# A nanobody against a FluMu N-terminal domain-containing protein

The target is a Mu-like prophage FluMu N-terminal domain-containing protein from Alteromonadaceae, possibly just one domain of it: MGHGVGPLQEPDMSETTDLTEYECVEPVSHNQKKYLPGAPISLSGKDAAPLLEIKAIKAPDVKTEPVAPVLSELEQLLAVIPDVIEDKANLTGSGLPLVEALTDAVGFDVSADMRNEAWTAFQAKDAE

The starting binder is a 126-residue nanobody: QVQLVESGGGLVQAGDSLRLSCAASGRTRSIILMAWFRQAPGKEREFVAAITAVGGNTYYADSVRGRFTISKDNAKNTVNLRMNSLKSEDTAIYYCAAITRPNNLNLYSPEAYDYWGQGTQVTVSS

Predicted starting complex, target first:
Amino acid sequence: MGHGVGPLQEPDMSETTDLTEYECVEPVSHNQKKYLPGAPISLSGKDAAPLLEIKAIKAPDVKTEPVAPVLSELEQLLAVIPDVIEDKANLTGSGLPLVEALTDAVGFDVSADMRNEAWTAFQAKDAE
Amino acid sequence: QVQLVESGGGLVQAGDSLRLSCAASGRTRSIILMAWFRQAPGKEREFVAAITAVGGNTYYADSVRGRFTISKDNAKNTVNLRMNSLKSEDTAIYYCAAITRPNNLNLYSPEAYDYWGQGTQVTVSS
Repeated sequence: MGHGVGPLQEPDMSETTDLTEYECVEPVSHNQKKYLPGAPISLSGKDAAPLLEIKAIKAPDVKTEPVAPVLSELEQLLAVIPDVIEDKANLTGSGLPLVEALTDAVGFDVSADMRNEAWTAFQAKDAE
Repeated sequence: QVQLVESGGGLVQAGDSLRLSCAASGRTRSIILMAWFRQAPGKEREFVAAITAVGGNTYYADSVRGRFTISKDNAKNTVNLRMNSLKSEDTAIYYCAAITRPNNLNLYSPEAYDYWGQGTQVTVSS
């Protein structure tokens, strides 16, 4: 069905809704969406309290870290391009870095689309 | 070879603002991300903030989010850290760091960074 905003949350603090991410332990229905066990669900403290009490959801572990950021594949490609292009054997006839050379440098498969995106970004960065 | 030089540290009072700068030189084309770390006496070096060379995407430690702003000046190959609402807990040596090689490491970890500056002292008195 259509799922507009549900009943208004009580404005018990000045609040914009402050949401915390919990993990569902049992199937949960919230705002007309179903969540399976193991699924993340974002809830205000008010909405979470009854579900925590009956153990239908659980807080993340005290020591559970957010996923730490890592370099994207694009960023890893940008890191290797300066060295790759120093050797003309690593270039196409039109001067693009070869996909195979980039793959060897980063250690994951590089498509032509990825090479083209990285090359465009590298040239834009270099021109700055 | 990349060289990083920090500046802008000093003694300030709690509540003050301070701006740190990090100037990069050498093979700066290889830089894909620059960051600030800090180390207080007796503690390990901790991540503060980072910015990507492409896209200008920023990352902040929870302890500084909303108070510190990282930015870059591409024309000068510099990265700046505007530190507002300084607290005594912000007292540390601040280090600039850069990533110039691919890796799969946690960007909050010092091990992800292959170049470092010598650091600049920030002291926040109460």

The site comprises a target loop, A68 to S72, a helical stretch from E75 to E86, and helical residues around K125 and D126. The binder's CDR3 follows the loop, CDR1 lies across the helices, and CDR2 reaches both. Numbering is sequential, not by antibody convention.

All structures and binding effects here are computed, not measured. Each mutant is built on, and compared with, the reference, the best design so far.

## CDR1 and CDR3 across the site

The first mutant is R29→H + R101→E + N103→F. Binder R29 rests on target F122 and D126, forms a salt bridge with D126 and makes a backbone hydrogen bond to K125. R101 grazes target L71 and A79, and N103 grazes L71 and Q76. This binder is predicted to underperform the reference badly, and it finds no reliable pose. Losing positive charge against an acidic surface may hurt, but the swaps cannot be separated.

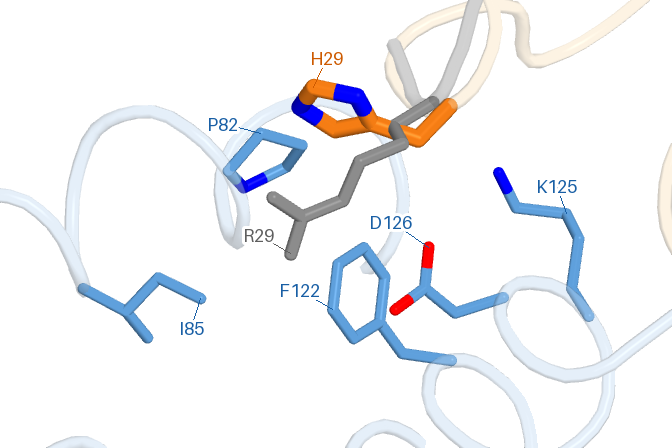
R29→H overlaid on the earlier pose near target F122, K125 and D126, with the old side chain gray, the new one orange and the target's residues blue. Each close-up shows one of several predicted models, with close polar atoms joined by dashes; the description keeps to bonds found in a majority of the models.

Y108→F removes the hydroxyl from a CDR3 ring lying against target P69. With it installed, the nanobody is expected to be an inferior binder. Phenylalanine still lies against P69, so the contacts do not explain the loss.

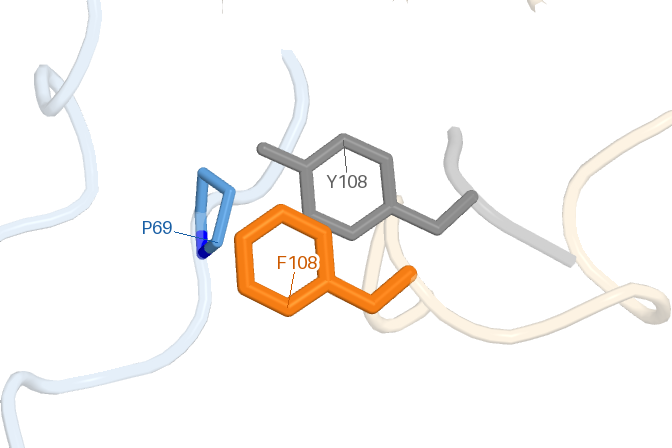
Y108→F beside target P69.

S30→N changes a CDR1 serine that only brushes target P82. The modelled interaction gains greatly in strength, and this becomes the reference. N30 sits against P82 and hydrogen-bonds to D83 and the backbone of A79, while binder R29 also settles onto P82. The longer, neutral amide probably reaches partners that serine cannot.

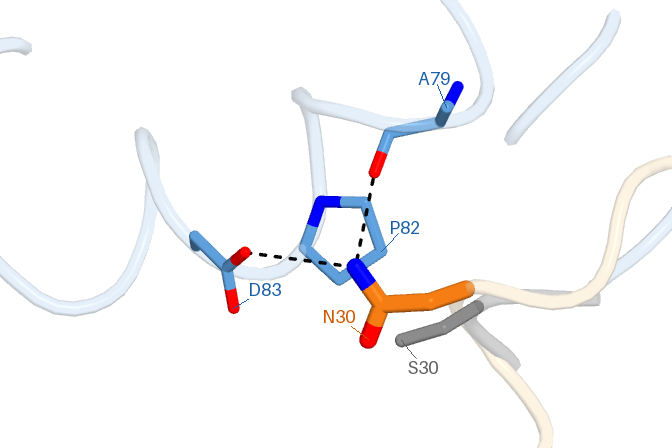
S30→N with target A79, P82 and D83.

N30→S + L107→F reverts that asparagine and enlarges a CDR3 leucine that touches target P69, V70 and L71 and pairs backbones with P69. The predicted effect is to weaken binding sharply. S30 loses the hydrogen bonds, F107 keeps the backbone pairing but leaves L71, and binder N106 meets P69 as Y59 leaves it. The reversion alone could account for this, so phenylalanine is hard to judge.

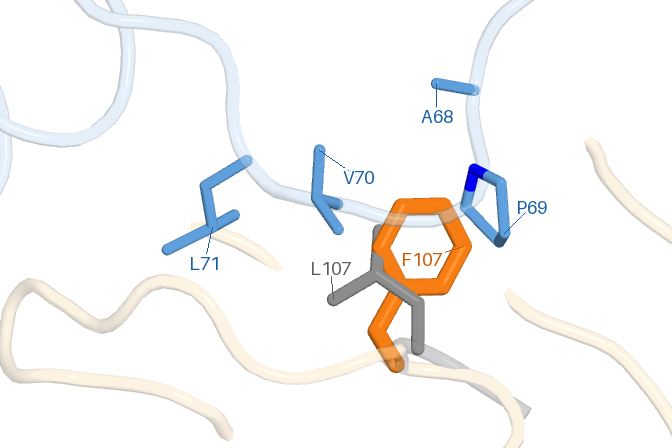
L107→F along target A68, P69, V70 and L71.

## Target E75 and the edges of the interface

T52→I alters a CDR2 threonine just within reach of target E75. Computed recognition is far poorer than in the reference. Isoleucine presses against E75, probably shielding the carboxylate from water without offering a polar partner.

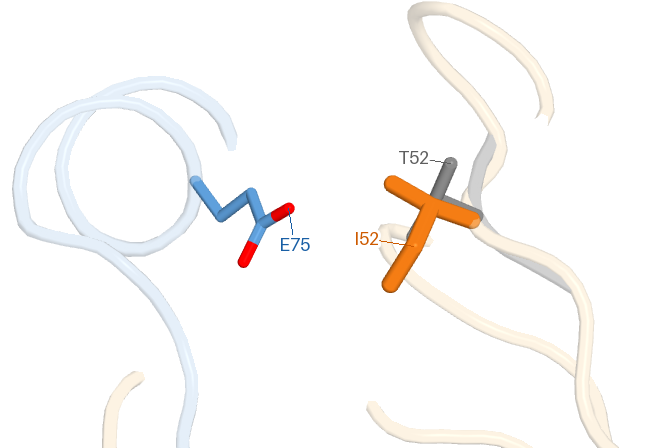
T52→I next to target E75.

T100→S + L105→E changes peripheral CDR3 residues: T100 skims target A79, and L105 skims P69 and V70. This binder is predicted to outperform the reference and replaces it. The new side chains touch those residues just as lightly, so the contacts give no reason for the gain.

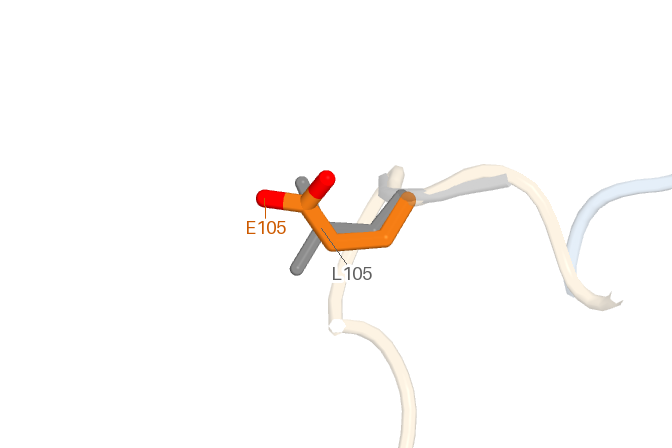
L105→E, with no target residue close enough to draw.

## The acidic helices and the CDR3 contacts

R29→L + L33→V replaces the arginine bridging to target D126 and a CDR1 leucine in marginal contact with target L71. The mutant is expected to be an inferior binder. L29 keeps P82 and the backbone bond to K125, and V33 stays marginal. Binder I31 gains a backbone bond to K125, while N104 loses its bond to Q76. The missing salt bridge is a likely cause, though it is not isolated.

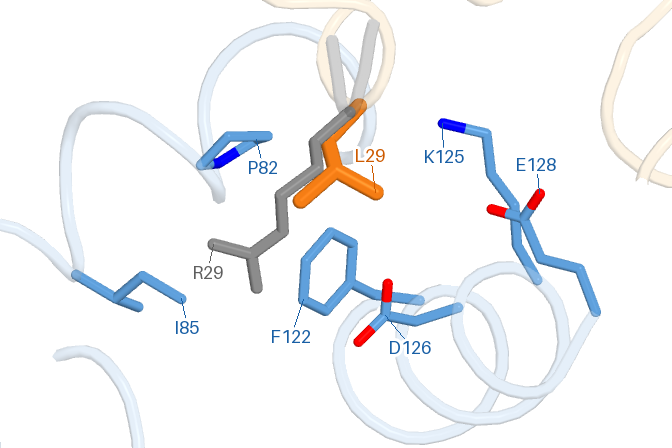
R29→L among target P82, F122, K125 and D126.

In N104→G + Y108→D, the outgoing asparagine hydrogen-bonds to target Q76 and the tyrosine covers P69. The predicted interaction loses much of its strength, with no dependable pose. Glycine could loosen CDR3 and aspartate is a poor match for a proline ring, so either may be responsible.

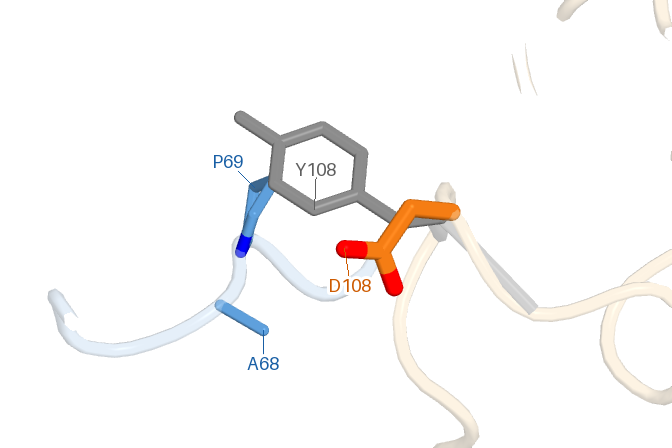
Y108→D overlaid on the earlier pose, near target A68 and P69.

N30→E + T52→R puts charges in place of the amide bonded to target A79 and D83 and the threonine near E75. The computed effect is to weaken binding severely. R52 lies along E75, forms a salt bridge with it and hydrogen-bonds to the V70 backbone. E30 keeps P82 but loses the hydrogen bonds and sits close to D83. Binder R29 leaves P82, and I31 bonds to K125. Repulsion between E30 and D83 probably outweighs what the arginine adds.

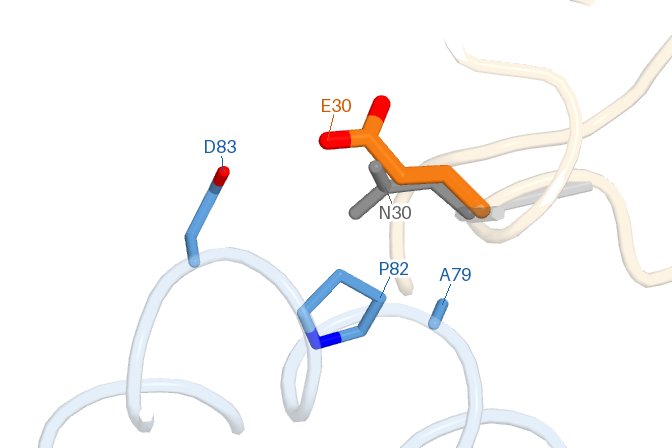
N30→E with target A79, P82 and D83.

## Around target L71 and E75

I99→L moves the branch point of a CDR3 side chain resting on target L71. Predicted recognition is poorer than in the reference. Leucine still meets L71, so any explanation lies in finer details of shape.

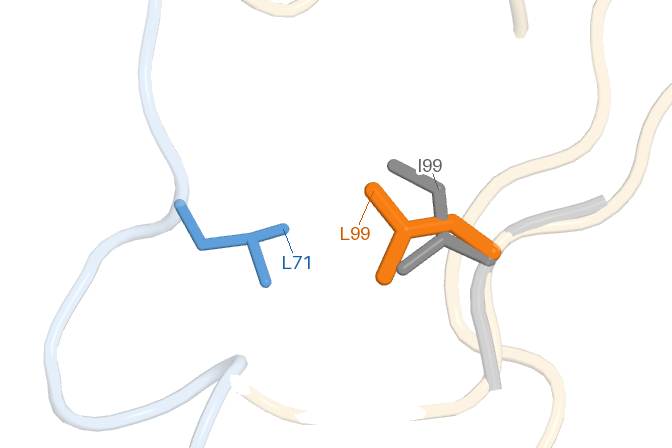
I99→L against target L71, with the old binder overlaid on the new pose.

Next is I32→V + L33→A + T52→R. Binder I32 nestles among target L71, E75, L78 and A79, while L33 grazes L71 and T52 grazes E75. This binder outperforms the reference in the prediction and is carried forward. V32 keeps all those neighbours, A33 has no lasting contact, and R52 again engages E75 and the V70 backbone. Binder I31 gains its backbone bond to K125, and L107 leaves L71. Arginine's charge pairing is an attractive explanation, but the smaller CDR1 side chains may contribute too.

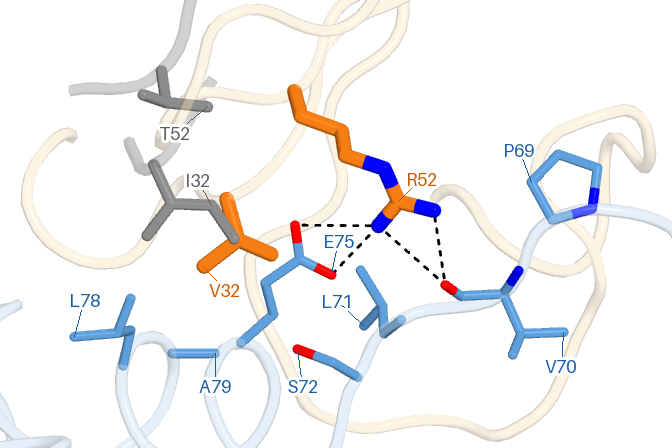
I32→V and T52→R around target V70, L71, E75, L78 and A79.

I99→V + N106→T changes the isoleucine on target L71 and a CDR3 asparagine on target A68. The mutant is expected to be a roughly equivalent binder, so the reference stays. V99 holds L71, T106 trades A68 for a hydrogen bond to the P69 backbone, and binder L107 loses V70. Valine shares isoleucine's β-branch, which may suit position 99 better than leucine's shape, unless T106 is masking a cost.

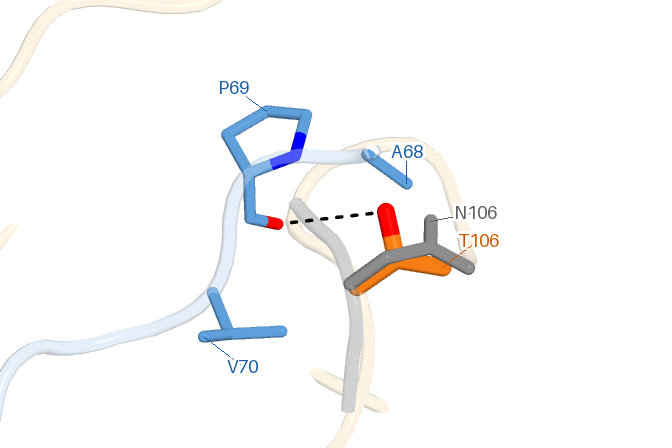
N106→T beside target A68, P69 and V70.

R52→F + V54→E + P110→N replaces the arginine bound to target E75 and V70, a CDR2 valine against target K125, and a proline with no stable contact. The modelled interaction loses strength. F52 touches E75 without the polar bonds, E54 meets L78 and A121 instead of pairing with K125, and N110 stays clear. Binder A53 picks up K125, and V32 loses E75. A nonpolar group beside E75 again looks unfavourable, though E54 may share the blame.

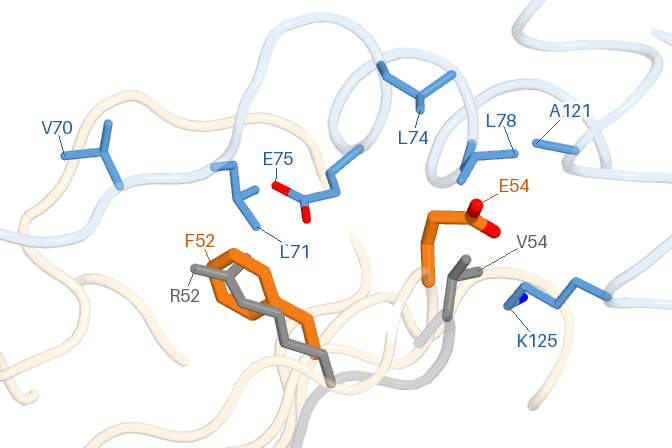
R52→F and V54→E near target V70, E75, L78, A121 and K125.

## The target loop and the P82–D83 patch

Y108→I removes the ring that now covers target A68 and P69. The predicted effect is to leave binding about as it is, and the reference is kept. I108 only brushes P69, while binder L107 regains L71, perhaps in compensation. Tyrosine is thus dispensable in this background, and the earlier phenylalanine result remains unexplained.

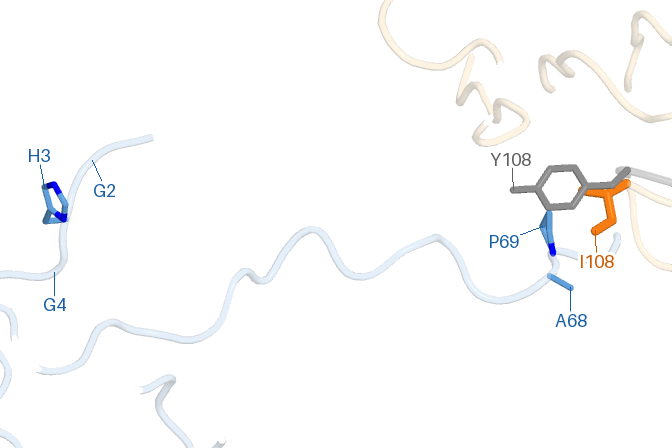
Y108→I beside target A68 and P69.

N30→H + R52→L changes both the amide bonded to target A79 and D83 and the arginine bonded to E75 and V70. Computed recognition is poorer than in the reference. H30 touches P82 and still bonds to D83 but misses the A79 backbone, while L52 offers E75 only nonpolar contact. Binder A53 gains K125 and L107 gains L71, apparently too little to replace the polar bonds.

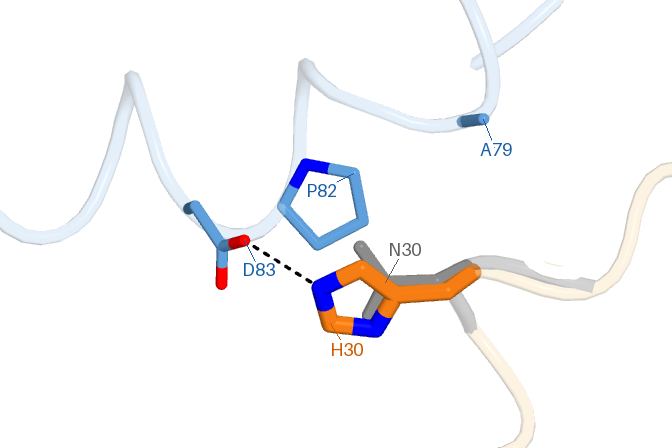
N30→H with target A79, P82 and D83.

R29→N + N30→V + S100→V replaces the arginine paired with target D126, the asparagine bonded to A79 and D83, and a serine skimming A79. This binder is predicted to underperform the reference by a wide margin. N29 retains only the backbone bond to K125, V30 only the P82 contact, and V100 stays peripheral. Dismantling CDR1's polar network is the likely cause.

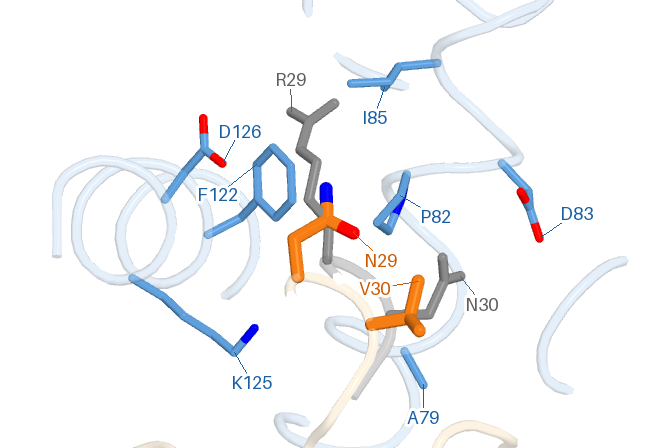
R29→N and N30→V near target A79, P82, D83, K125 and D126.

E105→I makes a CDR3 residue on the fringe of target P69 and V70 nonpolar again. The mutant is expected to be about an equivalent binder and is not kept. Isoleucine stays on the fringe, suggesting that glutamate's charge matters little here.

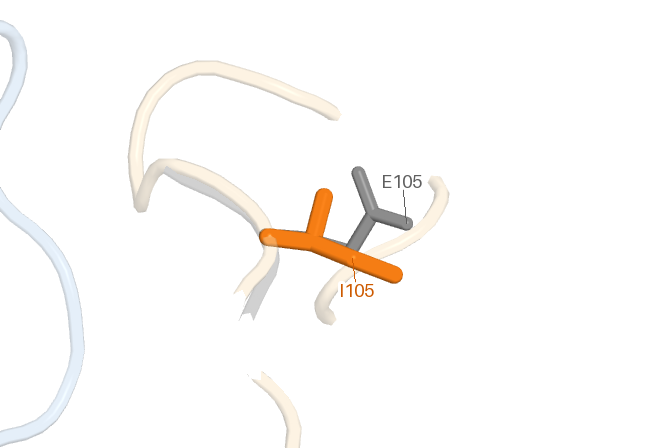
E105→I, with no target residue near enough to show.

## What this target wants

The best design carries S30→N + I32→V + L33→A + T52→R + T100→S + L105→E. It is predicted to bind far better than the start, with a confidently modelled interface.

Its sequence is: QVQLVESGGGLVQAGDSLRLSCAASGRTRNIVAMAWFRQAPGKEREFVAAIRAVGGNTYYADSVRGRFTISKDNAKNTVNLRMNSLKSEDTAIYYCAAISRPNNENLYSPEAYDYWGQGTQVTVSS

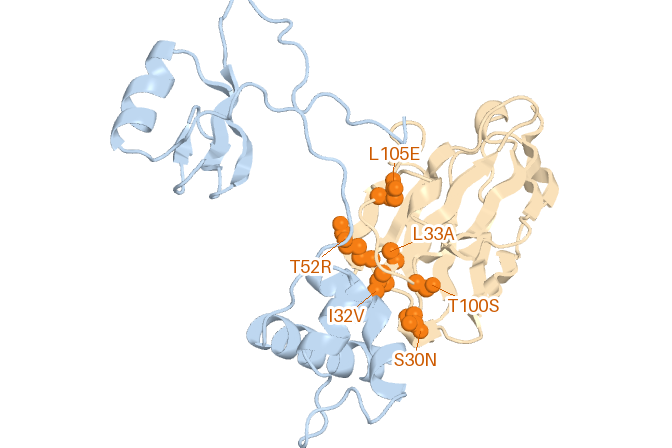
The final complex, with the target pale blue, the binder pale orange and the side chains that differ from the start as orange spheres.

The predictions favor polar partners for the target's acids. The clearest case is binder N30, whose amide links the A79 backbone and D83. Arginine is favored at binder 29, facing D126, and at 52, facing E75, although both were changed only in combination with other swaps. Binder R27 bridges to D83 and E86 but was never varied.

Around target L71, the favored designs use β-branched aliphatic residues at binder 32 and 99. CDR3 completes the interface, with P102 on Q76 and V80, N103 and N104 bonded to Q76, and L107 paired with the P69 backbone. Binder 105 is tolerant, and 108 accepts tyrosine or isoleucine.

The predictions disfavor an acid or serine at binder 30, nonpolar side chains at 52, leucine at 99, phenylalanine at 108, and the combination of glycine at 104 with aspartate at 108. Added contact is not enough by itself: beside this target's carboxylates, the better designs supply a hydrogen-bond donor or a positive charge.